# Side-chain replacements in a minibinder against a Fagaceae RNase H type-1 domain

Target sequence (an RNase H type-1 domain-containing protein from Fagaceae, possibly one domain of it): MQNWKPPTGQLYKLNFDAATFENGSGIGAVIRNAAEEVMVALSARGAVVVDSEEAEALACRKALEFAIDAGFSELIVEGDNAMVIKAVSSSSPNWSRLGVIYDDIGCLAAGLRYVVFNCIRRSANSVAHSLAHYATVLDEKIVWLEDSPPPARDALYFDSFVING

Starting binder sequence (71 residues): ETTTYTRRRLPDGRVPSRIPLPGVGQTLILNARGEIVEILYASPELARQPIRLTVVVDRDDRRVVIRYERQ

The two are predicted to dock like this:
Amino acid sequence: MQNWKPPTGQLYKLNFDAATFENGSGIGAVIRNAAEEVMVALSARGAVVVDSEEAEALACRKALEFAIDAGFSELIVEGDNAMVIKAVSSSSPNWSRLGVIYDDIGCLAAGLRYVVFNCIRRSANSVAHSLAHYATVLDEKIVWLEDSPPPARDALYFDSFVING
Amino acid sequence: ETTTYTRRRLPDGRVPSRIPLPGVGQTLILNARGEIVEILYASPELARQPIRLTVVVDRDDRRVVIRYERQ
Repeated sequence: MQNWKPPTGQLYKLNFDAATFENGSGIGAVIRNAAEEVMVALSARGAVVVDSEEAEALACRKALEFAIDAGFSELIVEGDNAMVIKAVSSSSPNWSRLGVIYDDIGCLAAGLRYVVFNCIRRSANSVAHSLAHYATVLDEKIVWLEDSPPPARDALYFDSFVING
Repeated sequence: ETTTYTRRRLPDGRVPSRIPLPGVGQTLILNARGEIVEILYASPELARQPIRLTVVVDRDDRRVVIRYERQ
């Protein structure tokens, strides 16, 4: 079982996830600092998708756009889909059907002062997962600014409890 | 499309005077009562877009709730 760990120093950690459902997808994203404080969080409906890779790739793009718009330039980005993380970590062109999405992510990442992409297990991504699933009941986008999102309360508590006791 | 932003009030209970709104290229400047004094736009084109913005200061939840509606 992998546990979420806060970033070191002045870096921020961006966790993202997607959920799929019959008529759309859900996107969850959260940025936390070294003190485990939520800087910003997002829960939003996404597009209808073919499969989980597409949902996760779109969520990654949205999370990066959101992070950049929120003013973050030095990020450790974590997701729990190995195919997506491998694709976004590659410096080579992606010729798959999702290549446009991965190219967009590459362009966004190129604008950051520092970025790394890490694949993590779902147990270390539970806050983002909770936000993605919360999106299934939304007909609007919700953004939390320096505030702990209630839909991820238990996940935030779990992440903090494991680290601190 | 509607976006709702929530922002926790400062530890002393005051309304934050500056609230950036990620995703919409705008920053709100608020007075102590939560009334909009100024909107800072990332570009002049954004200032001409039809939007509806409401700010509610929730004393019981210790939050500022901002609803942003774009036509």

The site consists mainly of target residues 140–148, a strand from K141 to L145 flanked by loop residues E140, E146, D147 and S148. The binder's first strand pairs with it through backbone hydrogen bonds from T2, T4 and T6. Binder P22 rests against target L145, F66, D69 and A70, while binder R63 and R67 form salt bridges with target D147 and E140, respectively.

All structures and effects on binding described here are a prediction model's estimates, presumably reasonable but not measured. Each step is made on, and compared with, the template, meaning the best design so far. Replacements always concern binder residues.

## Step 1: T6->E

Binder T6 makes backbone hydrogen bonds with target V143 and L145. With glutamate here, the design ranks far worse, and the template stays. The model cannot place the variant reliably. Glutamate probably suits the strand less well than β-branched threonine, and it brings a negative charge near target W144 and D147.

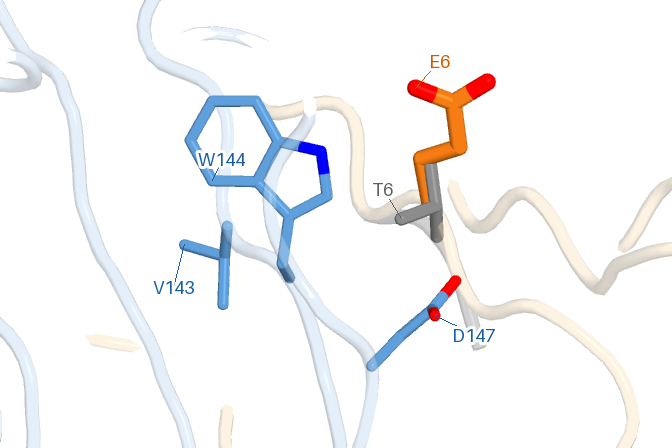
T6->E beside target V143, W144 and D147, with the old side chain in gray, the new one in orange and target residues in blue. Each close-up shows one of several predicted models, with close polar atoms joined by dashes; the text goes by what most predictions agree on, which may be fewer bonds.

## Step 2: T3->I and T6->V

Binder T3 lies against target K141, and T6 pairs with the backbone of V143 and L145. The double replacement ranks better and becomes the template.

I3 keeps the K141 contact. V6 preserves the backbone bonds and adds a contact with target W144, while binder P22 loses touch with F66. Valine has threonine's shape with a methyl in place of the hydroxyl, which plausibly suits the tryptophan ring. Isoleucine may likewise suit the aliphatic stem of K141, so neither replacement can be credited alone.

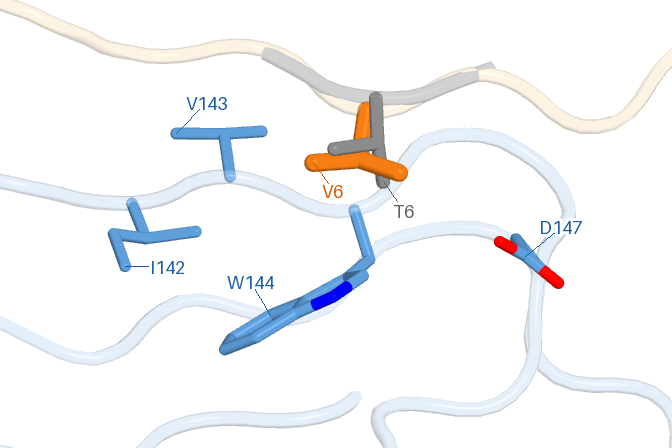
T6->V with target I142, V143, W144 and D147.

## Step 3: T4->I

Binder T4 hydrogen-bonds to target E140 and pairs with the backbone of K141 and V143. Isoleucine ranks far worse and is dropped.

The pose shifts, and I4 merely rests against V143, with none of the former hydrogen bonds. Binder E1 takes over the backbone bond to K141 from T2, giving up a salt bridge with that lysine and approaching the like-charged E140. The threonine hydroxyl may help hold the strands in alignment.

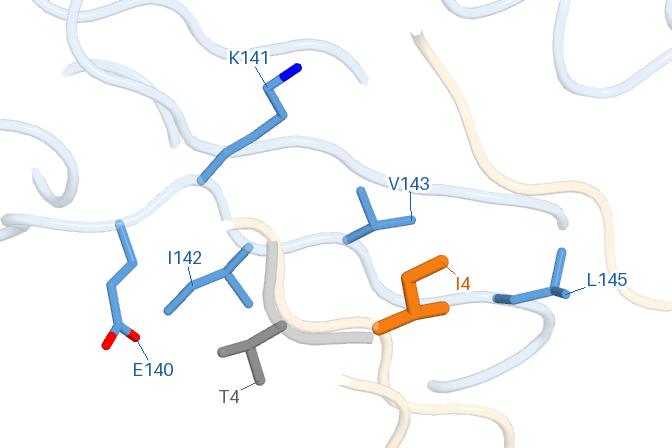
T4->I with target residues E140 to V143 and L145.

## Step 4: T2->V and T4->E

Binder T2 touches target E140 and bonds to the K141 backbone, while T4 bonds to E140, K141 and V143. This pair ranks far worse than the template and is not kept. No dependable binding arrangement emerges. E4 would put an acid where a hydroxyl engaged E140, making repulsion a likely factor, although V2 may also contribute.

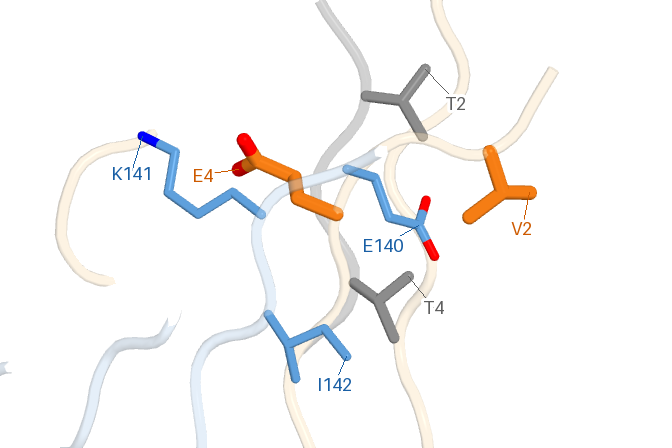
T2->V and T4->E laid onto the template's pose, near target E140, K141 and I142.

## Step 5: P20->A

P20, in the binder's second strand, only grazes target L145. The ranking is essentially unchanged with alanine, and the template retains proline. A20 makes the same marginal contact, suggesting that the proline ring contributes little to the interface.

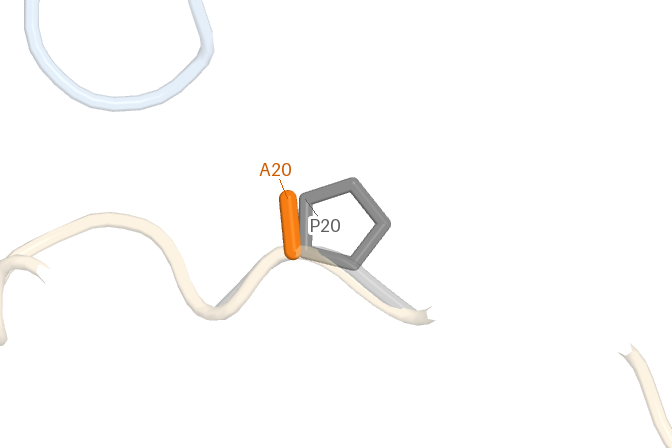
P20->A, with no target residue close enough to be drawn.

## Step 6: E1->I and V6->I

In the template, binder E1 forms a salt bridge with target K141. V6 touches W144 and pairs with V143 and L145. Together the isoleucines rank far worse, so neither is carried forward.

I1 has no persistent contact with the target, and binder T2 loses its backbone bond to K141. I6 keeps the valine's interactions and also reaches I142. The losses cluster at the N-terminus, which hints that the strand frays without its salt bridge, but a cost from the larger residue at position 6 cannot be excluded.

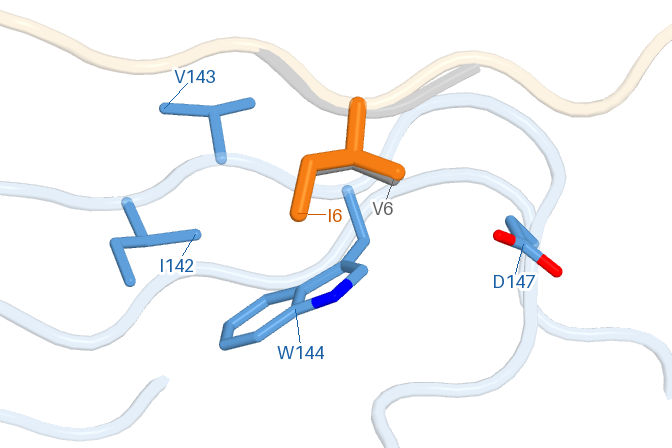
V6->I with target I142, V143, W144 and D147.

## Step 7: Y5->F

Binder Y5 lies across target V143 and L145. Phenylalanine ranks about level with it, leaving the template as it is. F5 covers the same residues, so the ring appears to supply the useful contact with this nonpolar patch, and the hydroxyl seems dispensable.

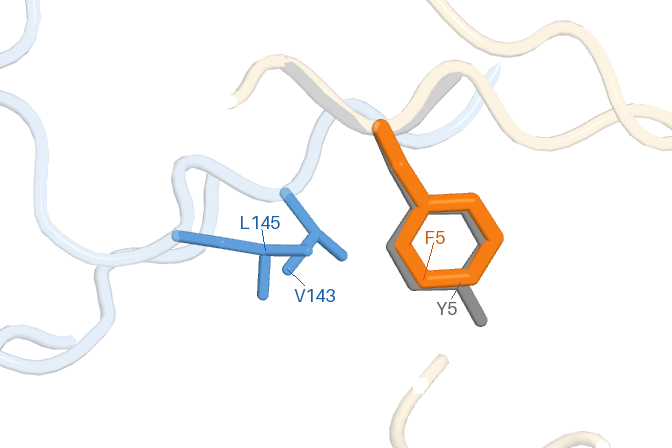
Y5->F against target V143 and L145.

## Step 8: R8->E

Binder R8 sits against target D147. Reversing its charge gives a design that ranks worse, and arginine stays. E8 still touches D147, but now sets one carboxylate close to another. Repulsion, together with the loss of a positive charge beside this acidic loop, is a likely cause.

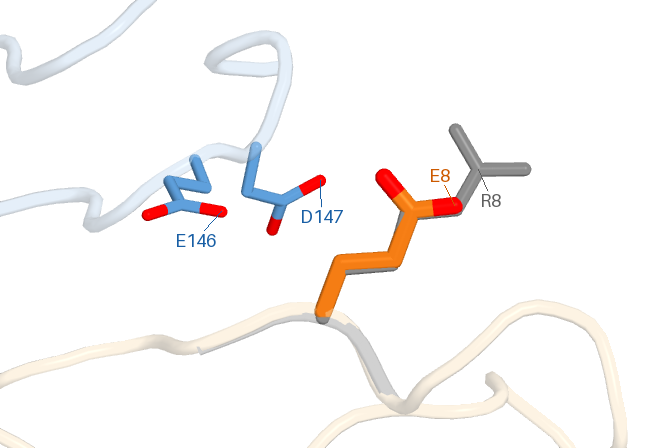
R8->E near target E146 and D147.

## Step 9: I19->F

I19, in the binder's second strand, makes only glancing contact with target L145. The phenylalanine variant ranks far worse and is set aside.

F19 makes fuller contact with L145, while binder R7 no longer lies closely against E146. The ring may crowd its neighbours or disturb the binder's own fold, though these modest contact changes do not explain so large a drop.

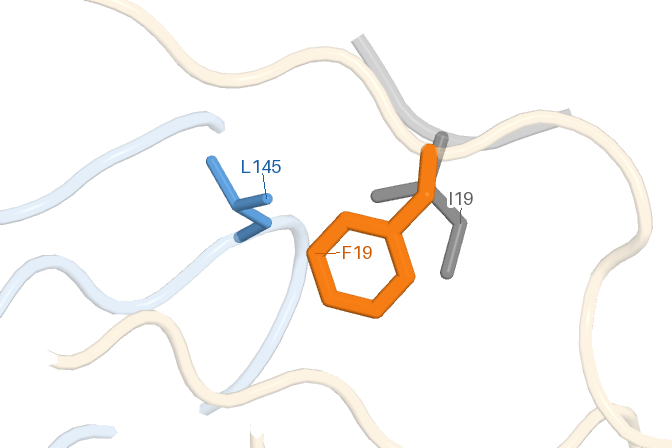
I19->F beside target L145.

## Step 10: R7->F

Binder R7 rests on target L145 and E146 and forms a salt bridge with the latter. A far worse ranking follows the replacement, and the template is unchanged. F7 keeps only the L145 contact. Arginine probably fits because its aliphatic stem can meet the leucine while its charged tip pairs with the glutamate, and phenylalanine can fill only the first role.

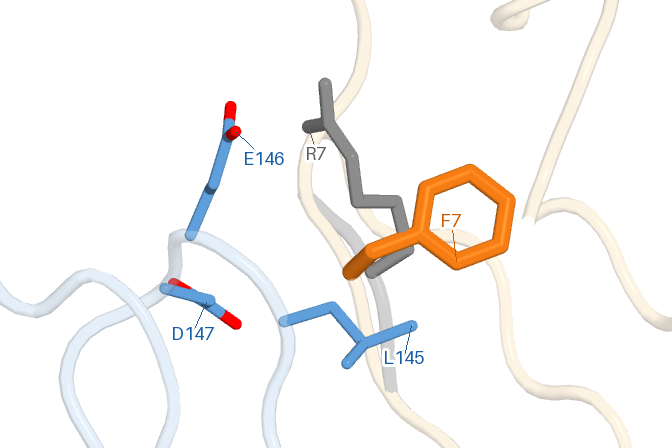
R7->F with target L145, E146 and D147.

## Step 11: R8->Y

The template's R8, in contact with target D147, is exchanged here for a neutral aromatic residue. The design ranks far worse and is discarded. Its position on the target is uncertain, leaving no contacts to interpret. Lost charge cannot be the whole reason, since glutamate costs less, and the bulky ring may also fit poorly.

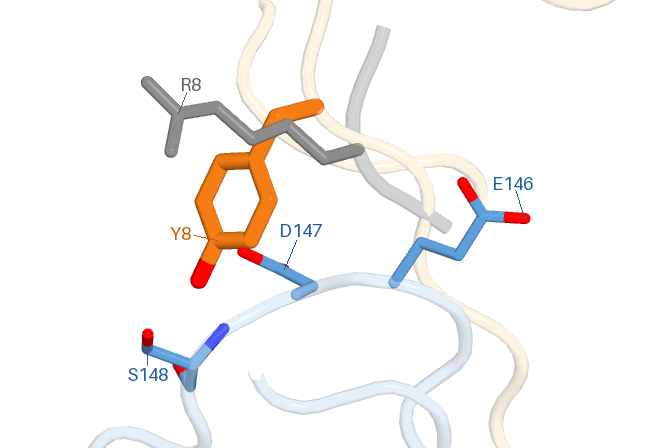
R8->Y laid onto the template's pose, near target E146, D147 and S148.

## Step 12: V6->D

Binder V6 touches target W144 and shares backbone bonds with V143 and L145. With aspartate the ranking is far worse, so valine remains. As with glutamate in step 1, the model finds no convincing complex. Aspartate is a poor strand former, and both results suggest that a carboxylate is unwelcome beside W144 and the acidic loop.

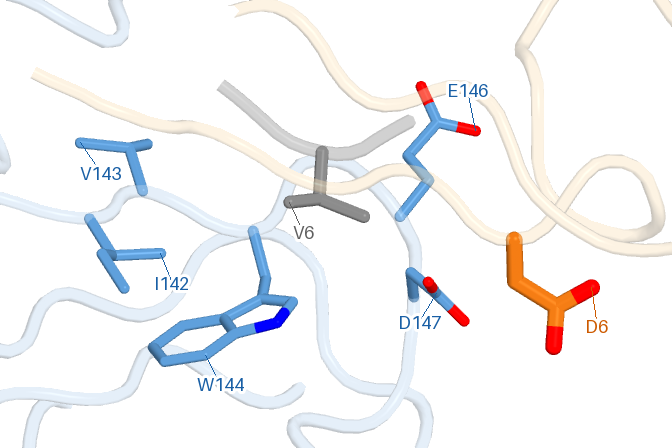
V6->D laid onto the template's pose, near target I142, V143, W144, E146 and D147.

## Step 13: P20->Q

Binder P20, which just brushes target L145, is replaced by a longer, polar residue. The variant ranks about the same and does not displace the template. Q20 hydrogen-bonds to the backbone of target D69. Such a peripheral bond may gain little over bonding to water, and the similar results for proline, alanine and glutamine point to a tolerant position.

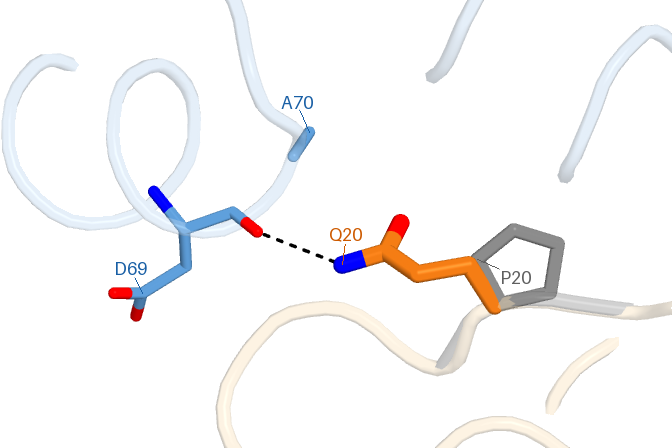
P20->Q with target D69 and A70.

## Step 14: Y5->K and R7->E

Binder Y5 covers target V143 and L145, while R7 touches L145 and makes a salt bridge with E146. The combination ranks far worse, and neither replacement is adopted.

The strand pairing slips by one residue. Binder I3, K5 and E7 take over the backbone bonds formerly made by T2, T4 and V6. K5 now touches target E140 and I142, and E7 lies against W144 and hydrogen-bonds to it, close to the like-charged D147. The salt bridge from binder E1 to K141 is lost. Removing both the ring and the arginine probably undermines the original alignment, although their shares cannot be separated.

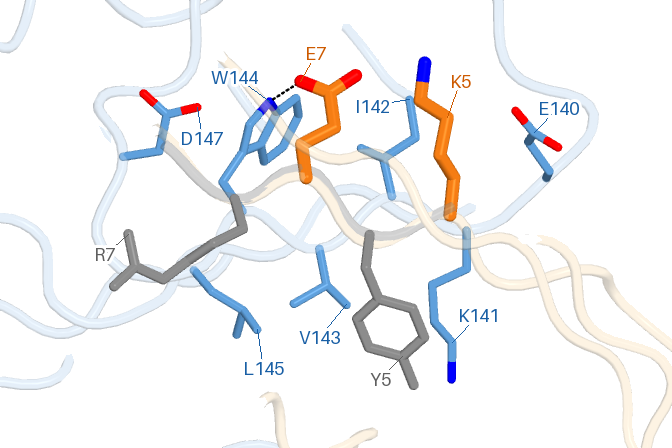
Y5->K and R7->E along target residues E140 to L145 and D147.

## Step 15: I3->K

Binder I3 lies against target K141. Lysine in its place ranks far worse, and the template keeps isoleucine. The model yields no trustworthy placement of this variant. Threonine and isoleucine are both neutral and β-branched, whereas lysine favors strands less and would plausibly be repelled by K141.

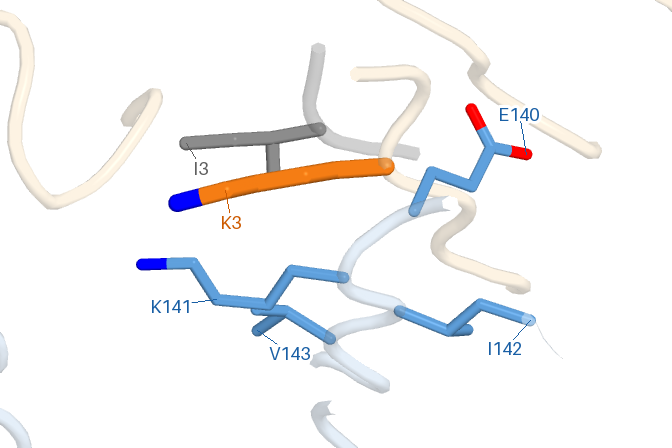
I3->K laid onto the template's pose, near target E140, K141, I142 and V143.

## Step 16: R8->V

Binder R8, the neighbour of target D147, gives way to a short hydrophobic residue. This design ranks far worse and is not retained, and its docking is too uncertain to interpret. Arginine outranks glutamate, tyrosine and valine here, perhaps because it combines positive charge with a flexible, polar side chain. Glutamate shares some of that flexibility and polarity, which might explain its smaller penalty.

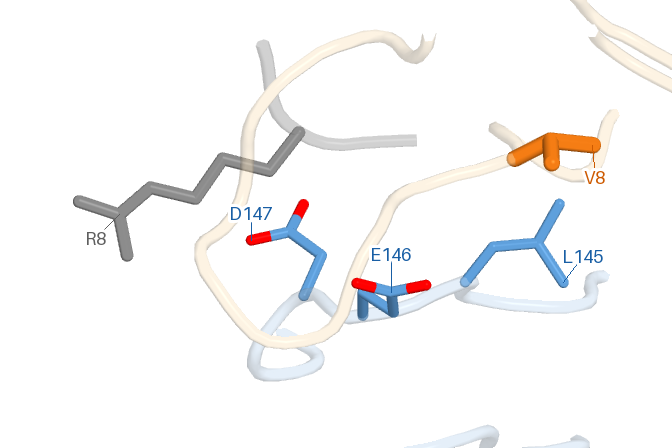
R8->V laid onto the template's pose, near target L145, E146 and D147.

## Step 17: R9->L

R9, in the loop after the binder's first strand, has no lasting contact with the target. Leucine ranks better, and this variant becomes the template. L9 also makes no consistent target contact, so the interface does not explain the gain. An effect on the binder's own loop is possible.

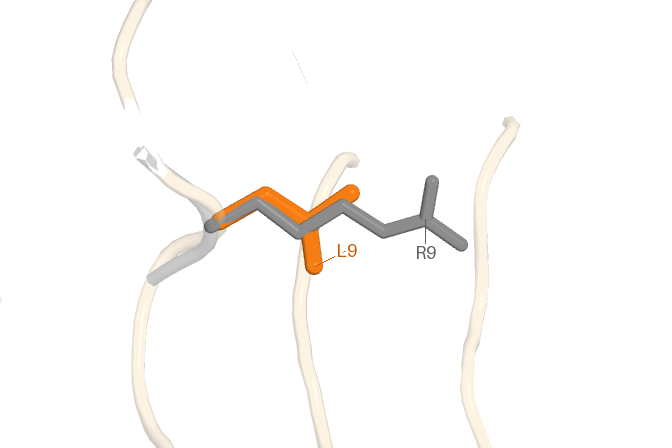
R9->L, with no target residue close enough to be drawn.

## The final design

The best design overall carries T3->I, T6->V and R9->L, and it ranks far better than the start. Its interface is predicted with confidence, retains the original strand pairing and includes a salt bridge from binder R8 to target D147.

Final binder sequence: ETITYVRRLLPDGRVPSRIPLPGVGQTLILNARGEIVEILYASPELARQPIRLTVVVDRDDRRVVIRYERQ

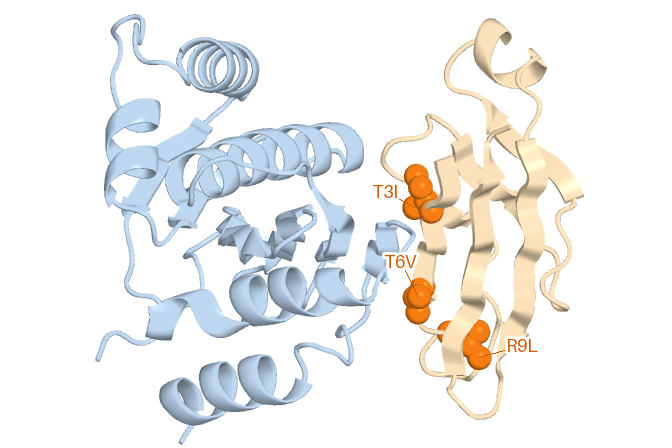
The final complex, with the target in pale blue, the binder in pale orange and the side chains that differ from the start as orange spheres.

## What this target wants from a binder

The predictions favor a binder strand held in register with target K141, V143 and L145 through the backbone of positions 2, 4 and 6. The best design has threonine at 2 and 4, with the latter bonding to E140. Position 3 suits a neutral, β-branched residue beside K141, position 5 an aromatic ring over V143 and L145, and position 6 a small, uncharged residue such as valine against W144.

Complementary charges flank this core. Binder E1 meets K141, R7 meets E146, and R8 meets D147. Binder R63 and R67 add salt bridges to D147 and E140, and P22 touches D69, A70 and L145, although these three positions are not varied here. Position 20 tolerates each residue tried, and leucine is favored over arginine at 9 without an evident interface role.

The predictions disfavor acids at 6 and 8, lysine at 3, isoleucine at 4, phenylalanine at 19 and every tested loss of arginine at 7 or 8. Added contacts do not by themselves improve predicted binding, especially when the strand pairing or the flanking salt bridges are disturbed.